The target, an antitoxin Xre/MbcA/ParS-like toxin-binding domain-containing protein from Dyella, had the sequence: MRFQDVGTELAQINALRDDVMERAFVSLEQRHGTLAAMLVQSLGDRQRAVRWMCRHQNAFGGRTAYELISGGEEDAVWDEIALMGDVPVAARLNSVRMAY

The starting binder, a 120-residue nanobody, had the sequence: EVQLLESGGGEVQPGGSLRLSCAASGFTLSDYFTSWYRQAPGKQREWVSVIEPDGRTSYAESVKGRFTISRDNAKNTLYLQMSSLRAEDTAVYYCARFNIPDGSGRSISWGQGTLVTVKP

The predicted pose of the binder on its target:
């Protein structure tokens, strides 16, 4: 692989990943519409909800929310959403800055 | 200010029924996703049911067919009709509003809870 192609090939992979994430969320909106709509509202925008659903999370044993739903564990996704609501904005902003 | 006041909890025998109420003030129920959660002693709070602004409902698998969420918009009150109650339904039940982000930092507003005890 030529070094000059690395950036272009990574951009193509990222575009494919973004497409998969979007198509998965469209399916969630069709099949689990209440959960999808609530995530968009709670996280403040749809793209945050799209990314949240695909994130591997310790609360899910390293699985994504999609993996929980496919295994019949949608209730656990709703449980985690309640725990997200307990974190003050100041603490969330500090956590983002510390992860920098 | 936003308040959620639950009532209707108590002791009931297995197979019995209860209706929980959540009187809301400081906001219009039908503008928000509103829900019931419960917390049994020594366990984490778990989701029970949700109702959308447009009235669509969803239920946790463990309560489907036994519990019904509803609201009365004229009274600004959320309900949970519980039937076929089991010992594992014993918990403090919380009314919840899923907030719209407004800079305050809280995604959910909680009530104080009402205790349901299912005893033999």
């Amino acid at each position: 692989m030529r070094f000059q192609d690395v950036g272009t090939e990574l951009a193509q992979i990222n575009a494919l990943r973004d497409d998969v994430m979007e198509r998965a969320f469209v399916s969630l909106e069709q099949r689990h519409g209440t959960l999808a709509a609530m995530l968009v509202q709670s996280l403040g925008d749809r793209q945050r909800a799209v990314r949240w659903m695909c994130r591997h999370q310790n609360a899910f044993g390293g699985r994504t929310a999609y993996e929980l739903i496919s295994g019949g564990e949608e209730d656990a996704v709703w449980d985690e959403i309640a725990l997200m609501g307990d974190v003050p904005v100041a603490a969330r902003l500090n956590s983002v800055r510390m992860a920098y | 200010e936003v308040q959620l006041l639950e009532s209707g909890g108590g002791e009931v025998q297995p197979g019995g029924s209860l209706r929980l109420s959540c009187a809301a003030s400081g906001f219009t129920l039908s503008d928000y996703f509103t829900s019931w959660y419960r917390q049994a002693p020594g366990k984490q709070r778990e989701w029970v049911s949700v109702i959308e602004p447009d009235g669509r409902t969803s239920y946790a698998e463990s309560v489907k067919g036994r519990f019904t969420i509803s609201r009365d918009n004229a009274k600004n009150t959320l309900y949970l009709q519980m039937s076929s109650l089991r010992a594992e339904d014993t918990a403090v039940y919380y009314c919840a509003r899923f907030n719209i982000p407004d800079g305050s930092g809280r995604s959910i507003s909680w009530g104080q809870g009402t205790l349901v005890t299912v005893k033999p």

The site was largely helical and spanned two stretches of the target, G33 to G44 and E74 to A90. Binder F33 in CDR1, E52 and R56 in CDR2, and the early part of CDR3 met the first. Framework residues, including Y37, W47 and W110, met the second, together with V50 in CDR2 and the end of CDR3. Numbering runs sequentially along each chain and follows no antibody scheme.

All structures and binding effects described here were computed, not measured. Each variant was built on the best design so far, called the parent sequence, and compared with it.

The first change, I108L, replaced a CDR3 isoleucine that rested against target A82 and G85. Predicted binding became far worse, and the change was dropped. The variant could not be placed reliably on the target. Because leucine and isoleucine are the same size, shape probably mattered: isoleucine branches at the β-carbon, next to the backbone, and favors an extended chain.

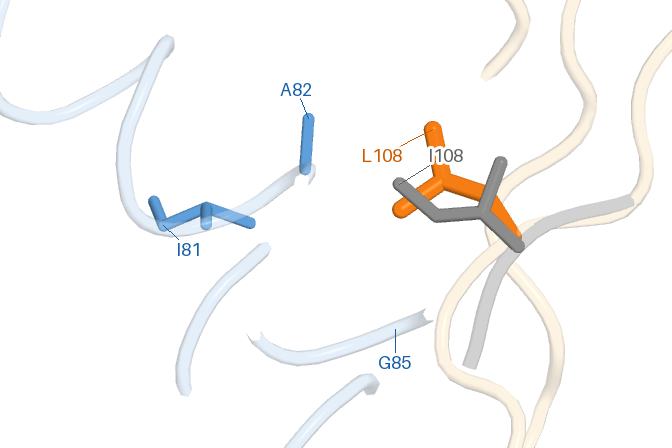
I108L is overlaid on the parent's pose near target I81, A82 and G85, with the old side chain gray, the new one orange and target residues blue. Each close-up shows one of several predicted models, with close polar atoms joined by dashes; a bond that most other predictions lack is treated as absent in the text.

N99H altered a CDR3 asparagine that only grazed target Q41 and S42. In this variant, modelled recognition of the target improved, and it became the parent sequence. The histidine merely brushed Q41, while binder F33 and I100 lost their packing against that residue, so the contacts did not explain the gain.

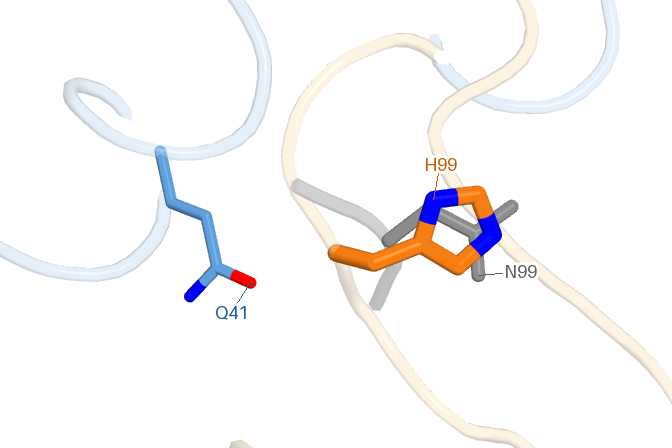
N99H is shown beside target Q41.

F33I/I100Y replaced a phenylalanine lying across target T34, A37 and M38 and an isoleucine at the edge of target Q41. The pair appeared detrimental to predicted binding and was not kept. Y100 packed against target Q41 and G44, but I33 held only A37 and M38. Losing the broad ring may have cost more than the tyrosine added, although the two effects were not separated.

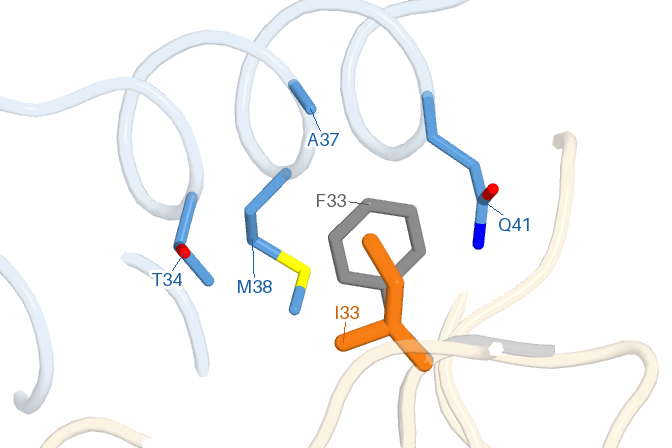
F33I is shown with target T34, A37, M38 and Q41.

I100P/R106K changed the same isoleucine, along with a CDR3 arginine that lay against target D86 and P88. This variant was predicted to bind more tightly, and both changes were carried forward. P100 packed against target Q41, and K106 retained the arginine's partners. Proline may have stiffened the loop in a useful shape while lysine preserved a positive charge near D86, but neither could be credited alone.

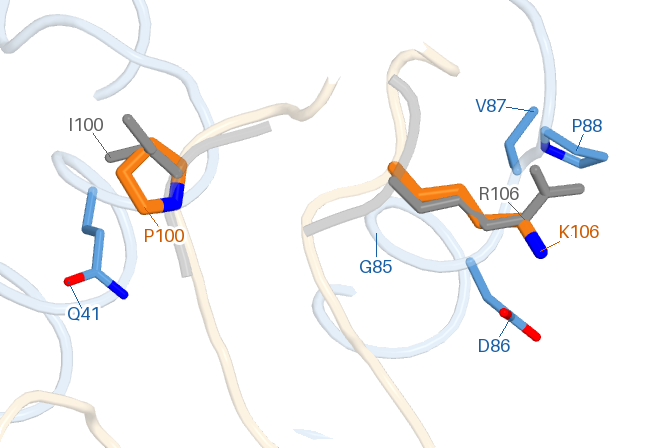
R106K and I100P are shown with target Q41, D86 and P88.

S58N/I108V replaced a CDR2 serine that skimmed target T34 and the isoleucine now contacting target A82, G85 and D86. The variant was about equal to the parent sequence in computed binding and was set aside. N58 formed a hydrogen bond to T34. The shorter V108 let go of A82, which binder F98 picked up, and binder F33 regained target Q41. These gains and losses may have roughly cancelled.

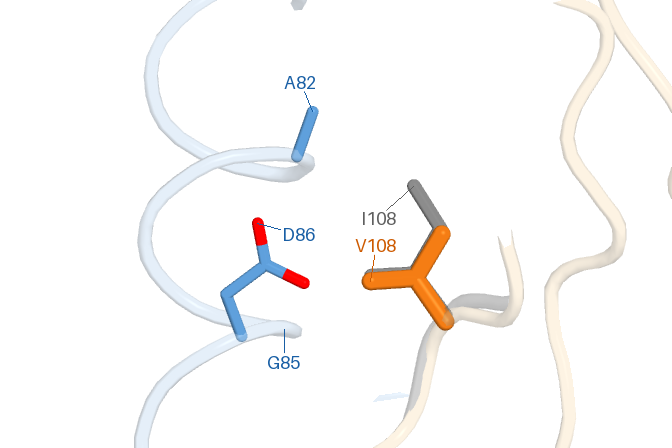
I108V is shown with target A82, G85 and D86.

S104R/S107D put charges in place of two CDR3 serines. S104 had lightly touched target P88 and V89, while S107 lay against target S42 and shared a backbone hydrogen bond with G85. The effect was a steep fall in predicted affinity, and the pair was discarded. No dependable pose emerged. One possible cause was repulsion between the new aspartate and target D86, though the bulky arginine could also have interfered.

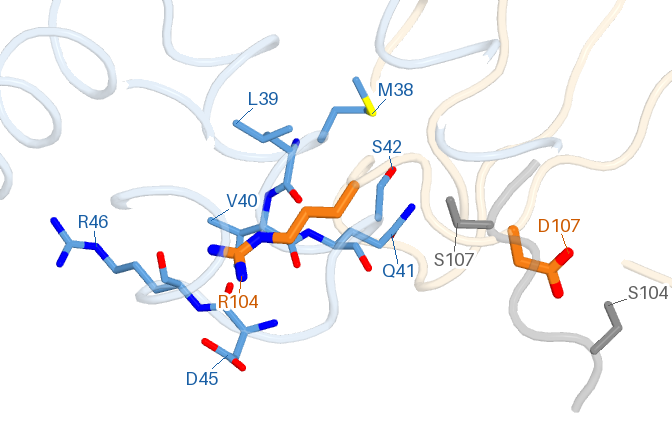
S104R and S107D are overlaid on the parent's pose near target Q41, S42, D45 and R46.

I108V was then made alone, trimming a carbon from the side chain that met target A82, G85 and D86. Predicted binding stayed about where it was, and the parent sequence kept isoleucine. Target A82 again passed to binder F98, and binder P101 lost contact with target L43. Valine's acceptability, where leucine had failed, supported the idea that this position needed β-branching.

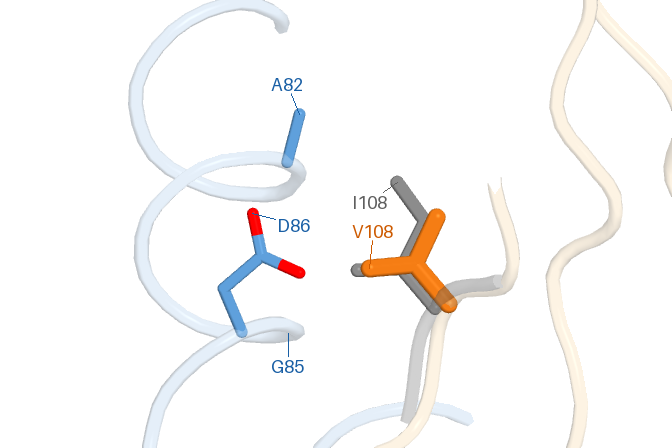
I108V is shown against target A82, G85 and D86.

F33Y/V50M/E52S/G105M reached into all three CDRs. F33 had covered target T34, A37 and M38, V50 had pressed on target W78, E52 had hydrogen-bonded to target T34, and G105 had grazed target V87 and V89. Modelled recognition was far poorer than in the parent sequence, which was retained. With four changes and no trustworthy pose, the loss could not be traced to one position.

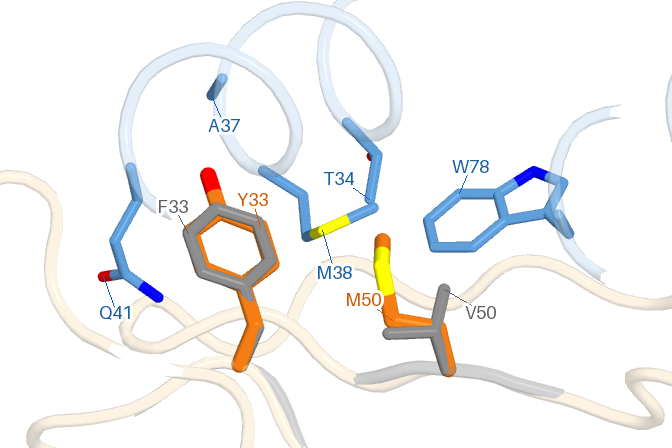
F33Y and V50M are overlaid on the parent's pose near target T34, A37, M38, Q41 and W78.

H99Q replaced the histidine at the fringe of target Q41 and S42. The change appeared inconsequential for predicted binding and was not adopted. Glutamine made the same faint contacts, while binder F98 gained target W78 and binder P101 lost target L43. So peripheral a position could evidently accommodate either polar side chain.

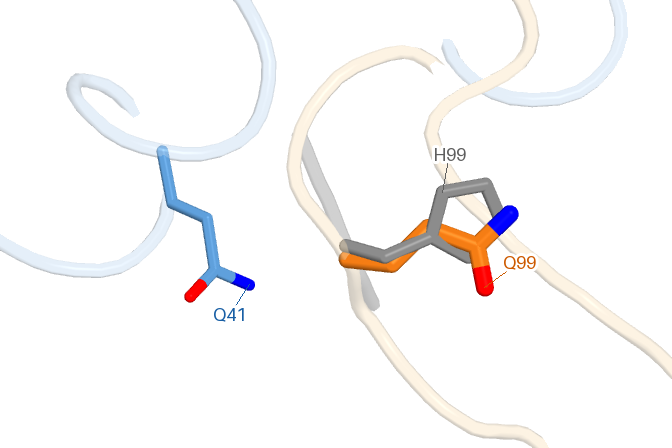
H99Q is shown beside target Q41.

F33Y/V50F/G105S/I108L altered the ring over target T34, A37 and M38, the valine on target W78, the glycine near target V87 and V89, and the isoleucine on target A82, G85 and D86. The variant was predicted to bind far more loosely and was rejected. Its position on the target was uncertain. I108L had already been damaging alone and might have sufficed here.

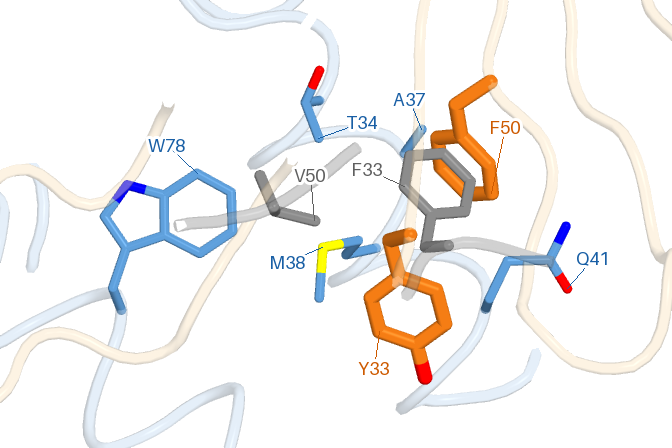
F33Y and V50F are shown with target T34, A37, M38, Q41 and W78.

D31S/H99Q/P101A/S107Q combined one CDR1 change with three in CDR3. D31 had no lasting contact, and H99 only brushed target Q41 and S42. P101 lay along target S42, L43 and G44, and S107 touched S42 while bonding to the backbone of target G85. This variant was a stronger predicted binder and became the parent sequence.

Q107 kept the serine's contacts, added hydrogen bonds to target R92 and the S42 backbone, and packed against V89. A101 gave up the proline's packing, S31 and Q99 remained peripheral, and binder F33 and R56 gained target Q41 and G33, respectively. The longer polar reach of Q107 was a plausible source of the improvement, but it was not tested alone.

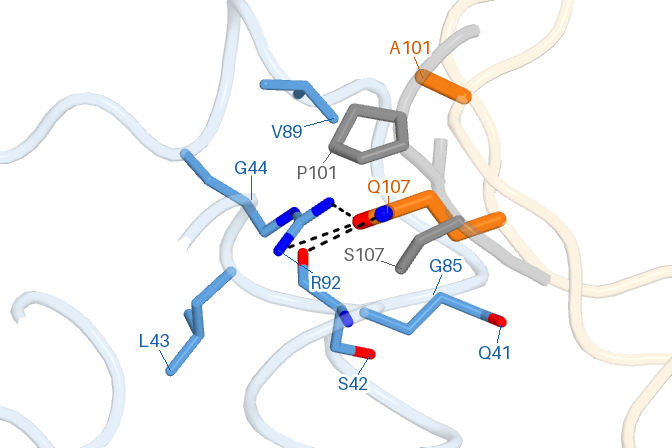
S107Q and P101A are shown with target S42, L43, G44, G85, V89 and R92.

F33Y, on its own, added a hydroxyl to the ring that now covered target T34, A37, M38 and Q41. It lowered predicted affinity sharply, and phenylalanine was kept. No reliable complex was obtained. The hydroxyl may have crowded the target helix or been buried without a hydrogen-bonding partner, which could also have harmed the earlier variants containing it.

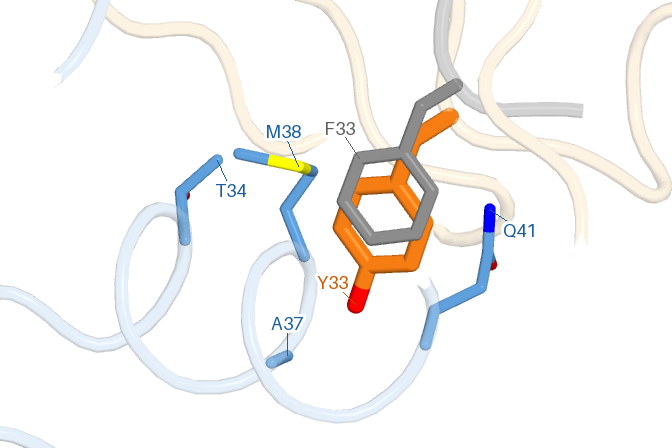
F33Y is shown with target T34, A37, M38 and Q41.

F33M exchanged the same ring, on the same target patch, for a flexible nonpolar chain. Computed binding became far worse, with no well-defined pose, and the parent sequence stood. Hydrophobicity alone seemed insufficient here, and the flat, rigid face of phenylalanine probably mattered too.

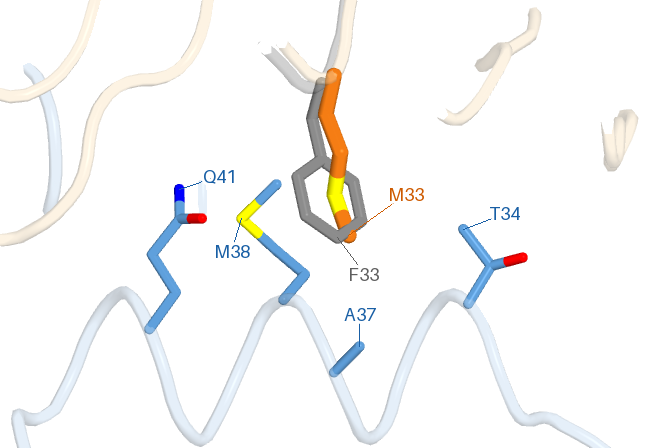
F33M is shown with target T34, A37, M38 and Q41.

I108E replaced the isoleucine that packed against target A82, G85 and D86 and now also shared a backbone hydrogen bond with G85. Predicted recognition was far poorer, and the change was dropped. Although the new contacts could not be established, glutamate lacks β-branching and would have brought a negative charge close to target D86, both likely liabilities.

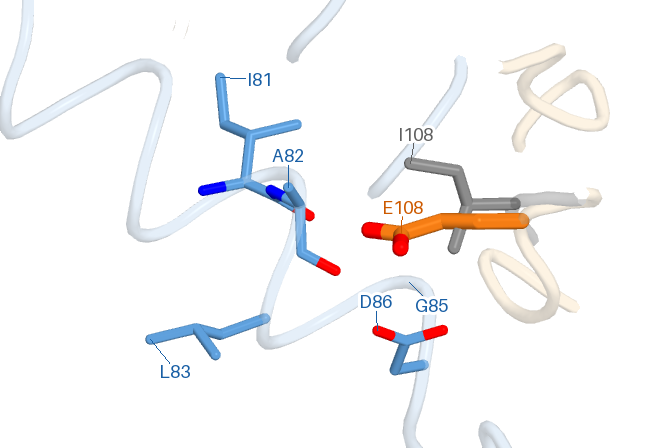
I108E is overlaid on the parent's pose near target A82, G85 and D86.

S58N/I108V was tried again in the newer parent sequence, where S58 skimmed target T34 and E74 and I108 still met target A82, G85 and D86. This time the pair appeared beneficial to predicted binding and was carried forward.

N58 hydrogen-bonded to both T34 and E74, while V108 kept the backbone bond to G85 and yielded A82 to binder F98. Target T34 lost its hydrogen bond to binder E52 but gained packing from binder N58 and R56. Since I108V alone had been neutral, the bridging asparagine amide was the likelier contributor, although that comparison came from an older parent sequence. The value of a change evidently depended on its surroundings.

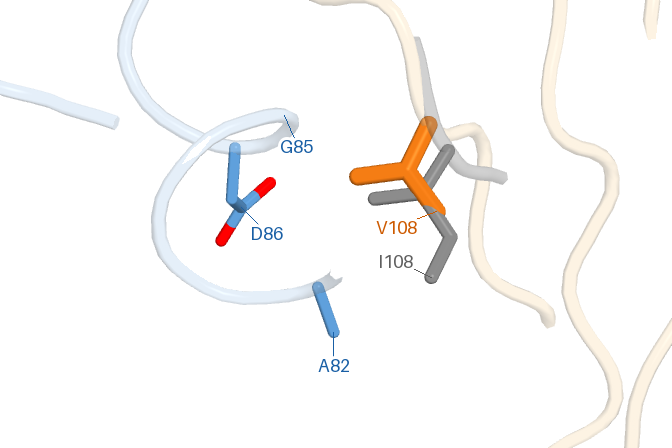
I108V is shown beside target A82, G85 and D86.

G105H/K106D replaced a glycine that grazed target P88 and the lysine lying against target D86 and P88. The variant was expected to bind far more loosely and was not kept. It had no convincing pose. Reversing the charge beside D86 was probably unfavorable, and the loop may also have needed the backbone freedom of glycine.

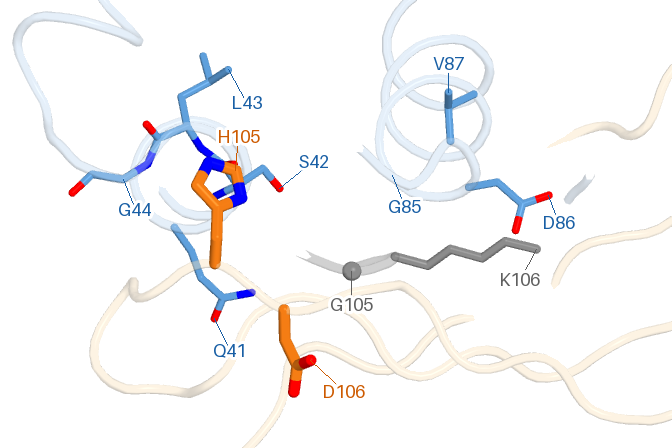
G105H and K106D are overlaid on the parent's pose near target S42, G85, D86 and V87.

L29I/P100G/A101P/Q107G changed a CDR1 leucine with no stable target contact and three CDR3 residues. P100 had packed against target Q41, A101 had bonded to its backbone, and Q107 had bonded to the backbones of target S42 and G85. The variant was a far weaker predicted binder, could not be placed with confidence, and was discarded. Two glycines may have loosened the loop, and proline at 101, though tolerated earlier, could not donate a backbone hydrogen bond.

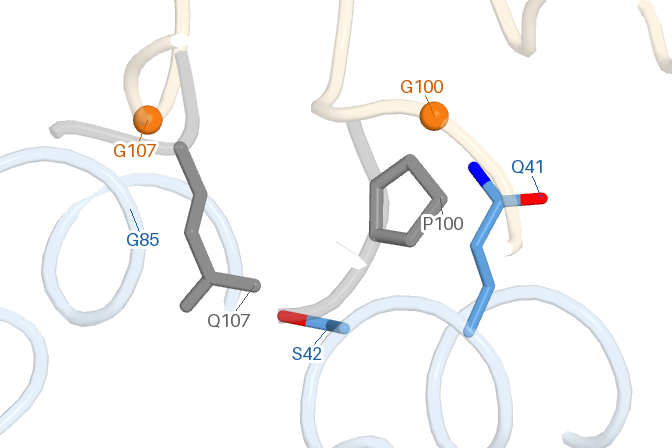
Q107G and P100G are shown with target Q41, S42 and G85.

K106R/Q107N altered the lysine on target D86 and P88 and the glutamine bonded to target S42 and G85. Together they greatly lowered predicted affinity, leaving the parent sequence in place. N107 kept both hydrogen bonds, but R106 no longer packed against D86. In CDR2, R56 lost its hold on target G33 and T34, while E52 regained its bond to T34. Even conservative changes may thus have shifted how the whole binder sat.

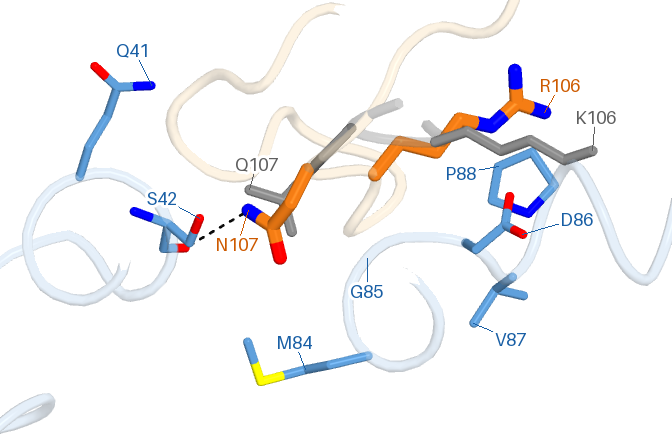
Q107N and K106R are shown with target S42, G85, D86 and P88.

N58S/K106R/Q107S/V108I restored four starting residues. On the target, N58 had bridged T34 and E74, K106 had met D86 and P88, Q107 had bonded to S42 and G85, and V108 had rested on G85 and D86. Predicted binding became far worse, and the variant was rejected.

The hydrogen bonds from position 58 disappeared, as did those from 107 to target S42 and from 108 to target G85. Binder R56 also lost target G33. New bonds from binder R106 to the target D86 backbone and from binder E52 to target T34 apparently did not compensate.

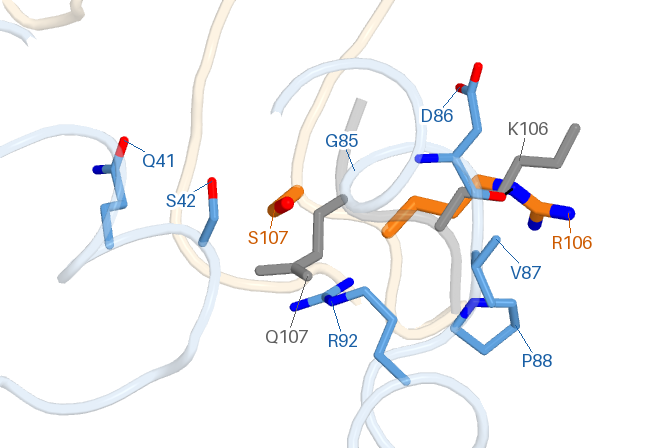
K106R and Q107S are shown with target S42, G85, D86, P88 and R92.

The best design overall carried D31S/S58N/N99Q/I100P/P101A/R106K/S107Q/I108V. It had a confidently modelled interface and was predicted to bind far better than the starting nanobody. Its sequence was: EVQLLESGGGEVQPGGSLRLSCAASGFTLSSYFTSWYRQAPGKQREWVSVIEPDGRTNYAESVKGRFTISRDNAKNTLYLQMSSLRAEDTAVYYCARFQPADGSGKQVSWGQGTLVTVKP

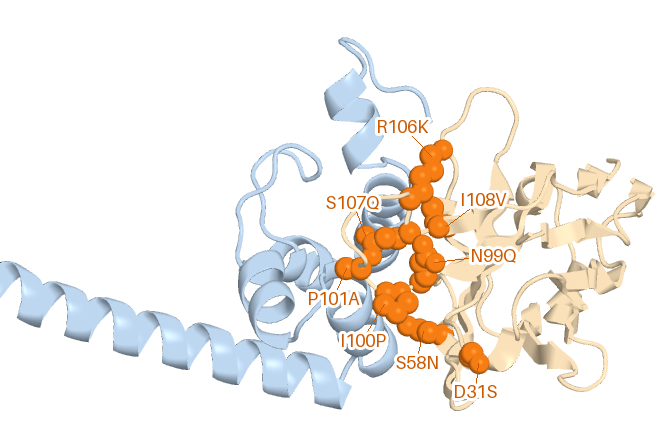
The whole final complex is shown with the target pale blue, the binder pale orange and the side chains that differ from the start as orange spheres.

Against this target, the predictions favored closely fitted nonpolar contacts surrounded by hydrogen bonds. The clearest preferences were for phenylalanine at binder position 33, over target A37, M38 and Q41, and a β-branched valine or isoleucine at 108, against target G85 and D86. Binder Y37, W47, V50, F98 and W110 formed a largely aromatic surface over the target helix bearing W78 and A82, although none was varied alone. Evidence from combined changes favored asparagine at 58 to bridge target T34 and E74, proline and alanine at 100 and 101 beside target Q41, lysine at 106 beside target D86, and glutamine at 107 to reach the target S42 backbone.

The predictions disfavored tyrosine or methionine at 33 and leucine or glutamate at 108. Less certainly, because the changes came in groups, they also argued against replacing binder G105 or placing acidic side chains at 106 and 107, near the target's D86.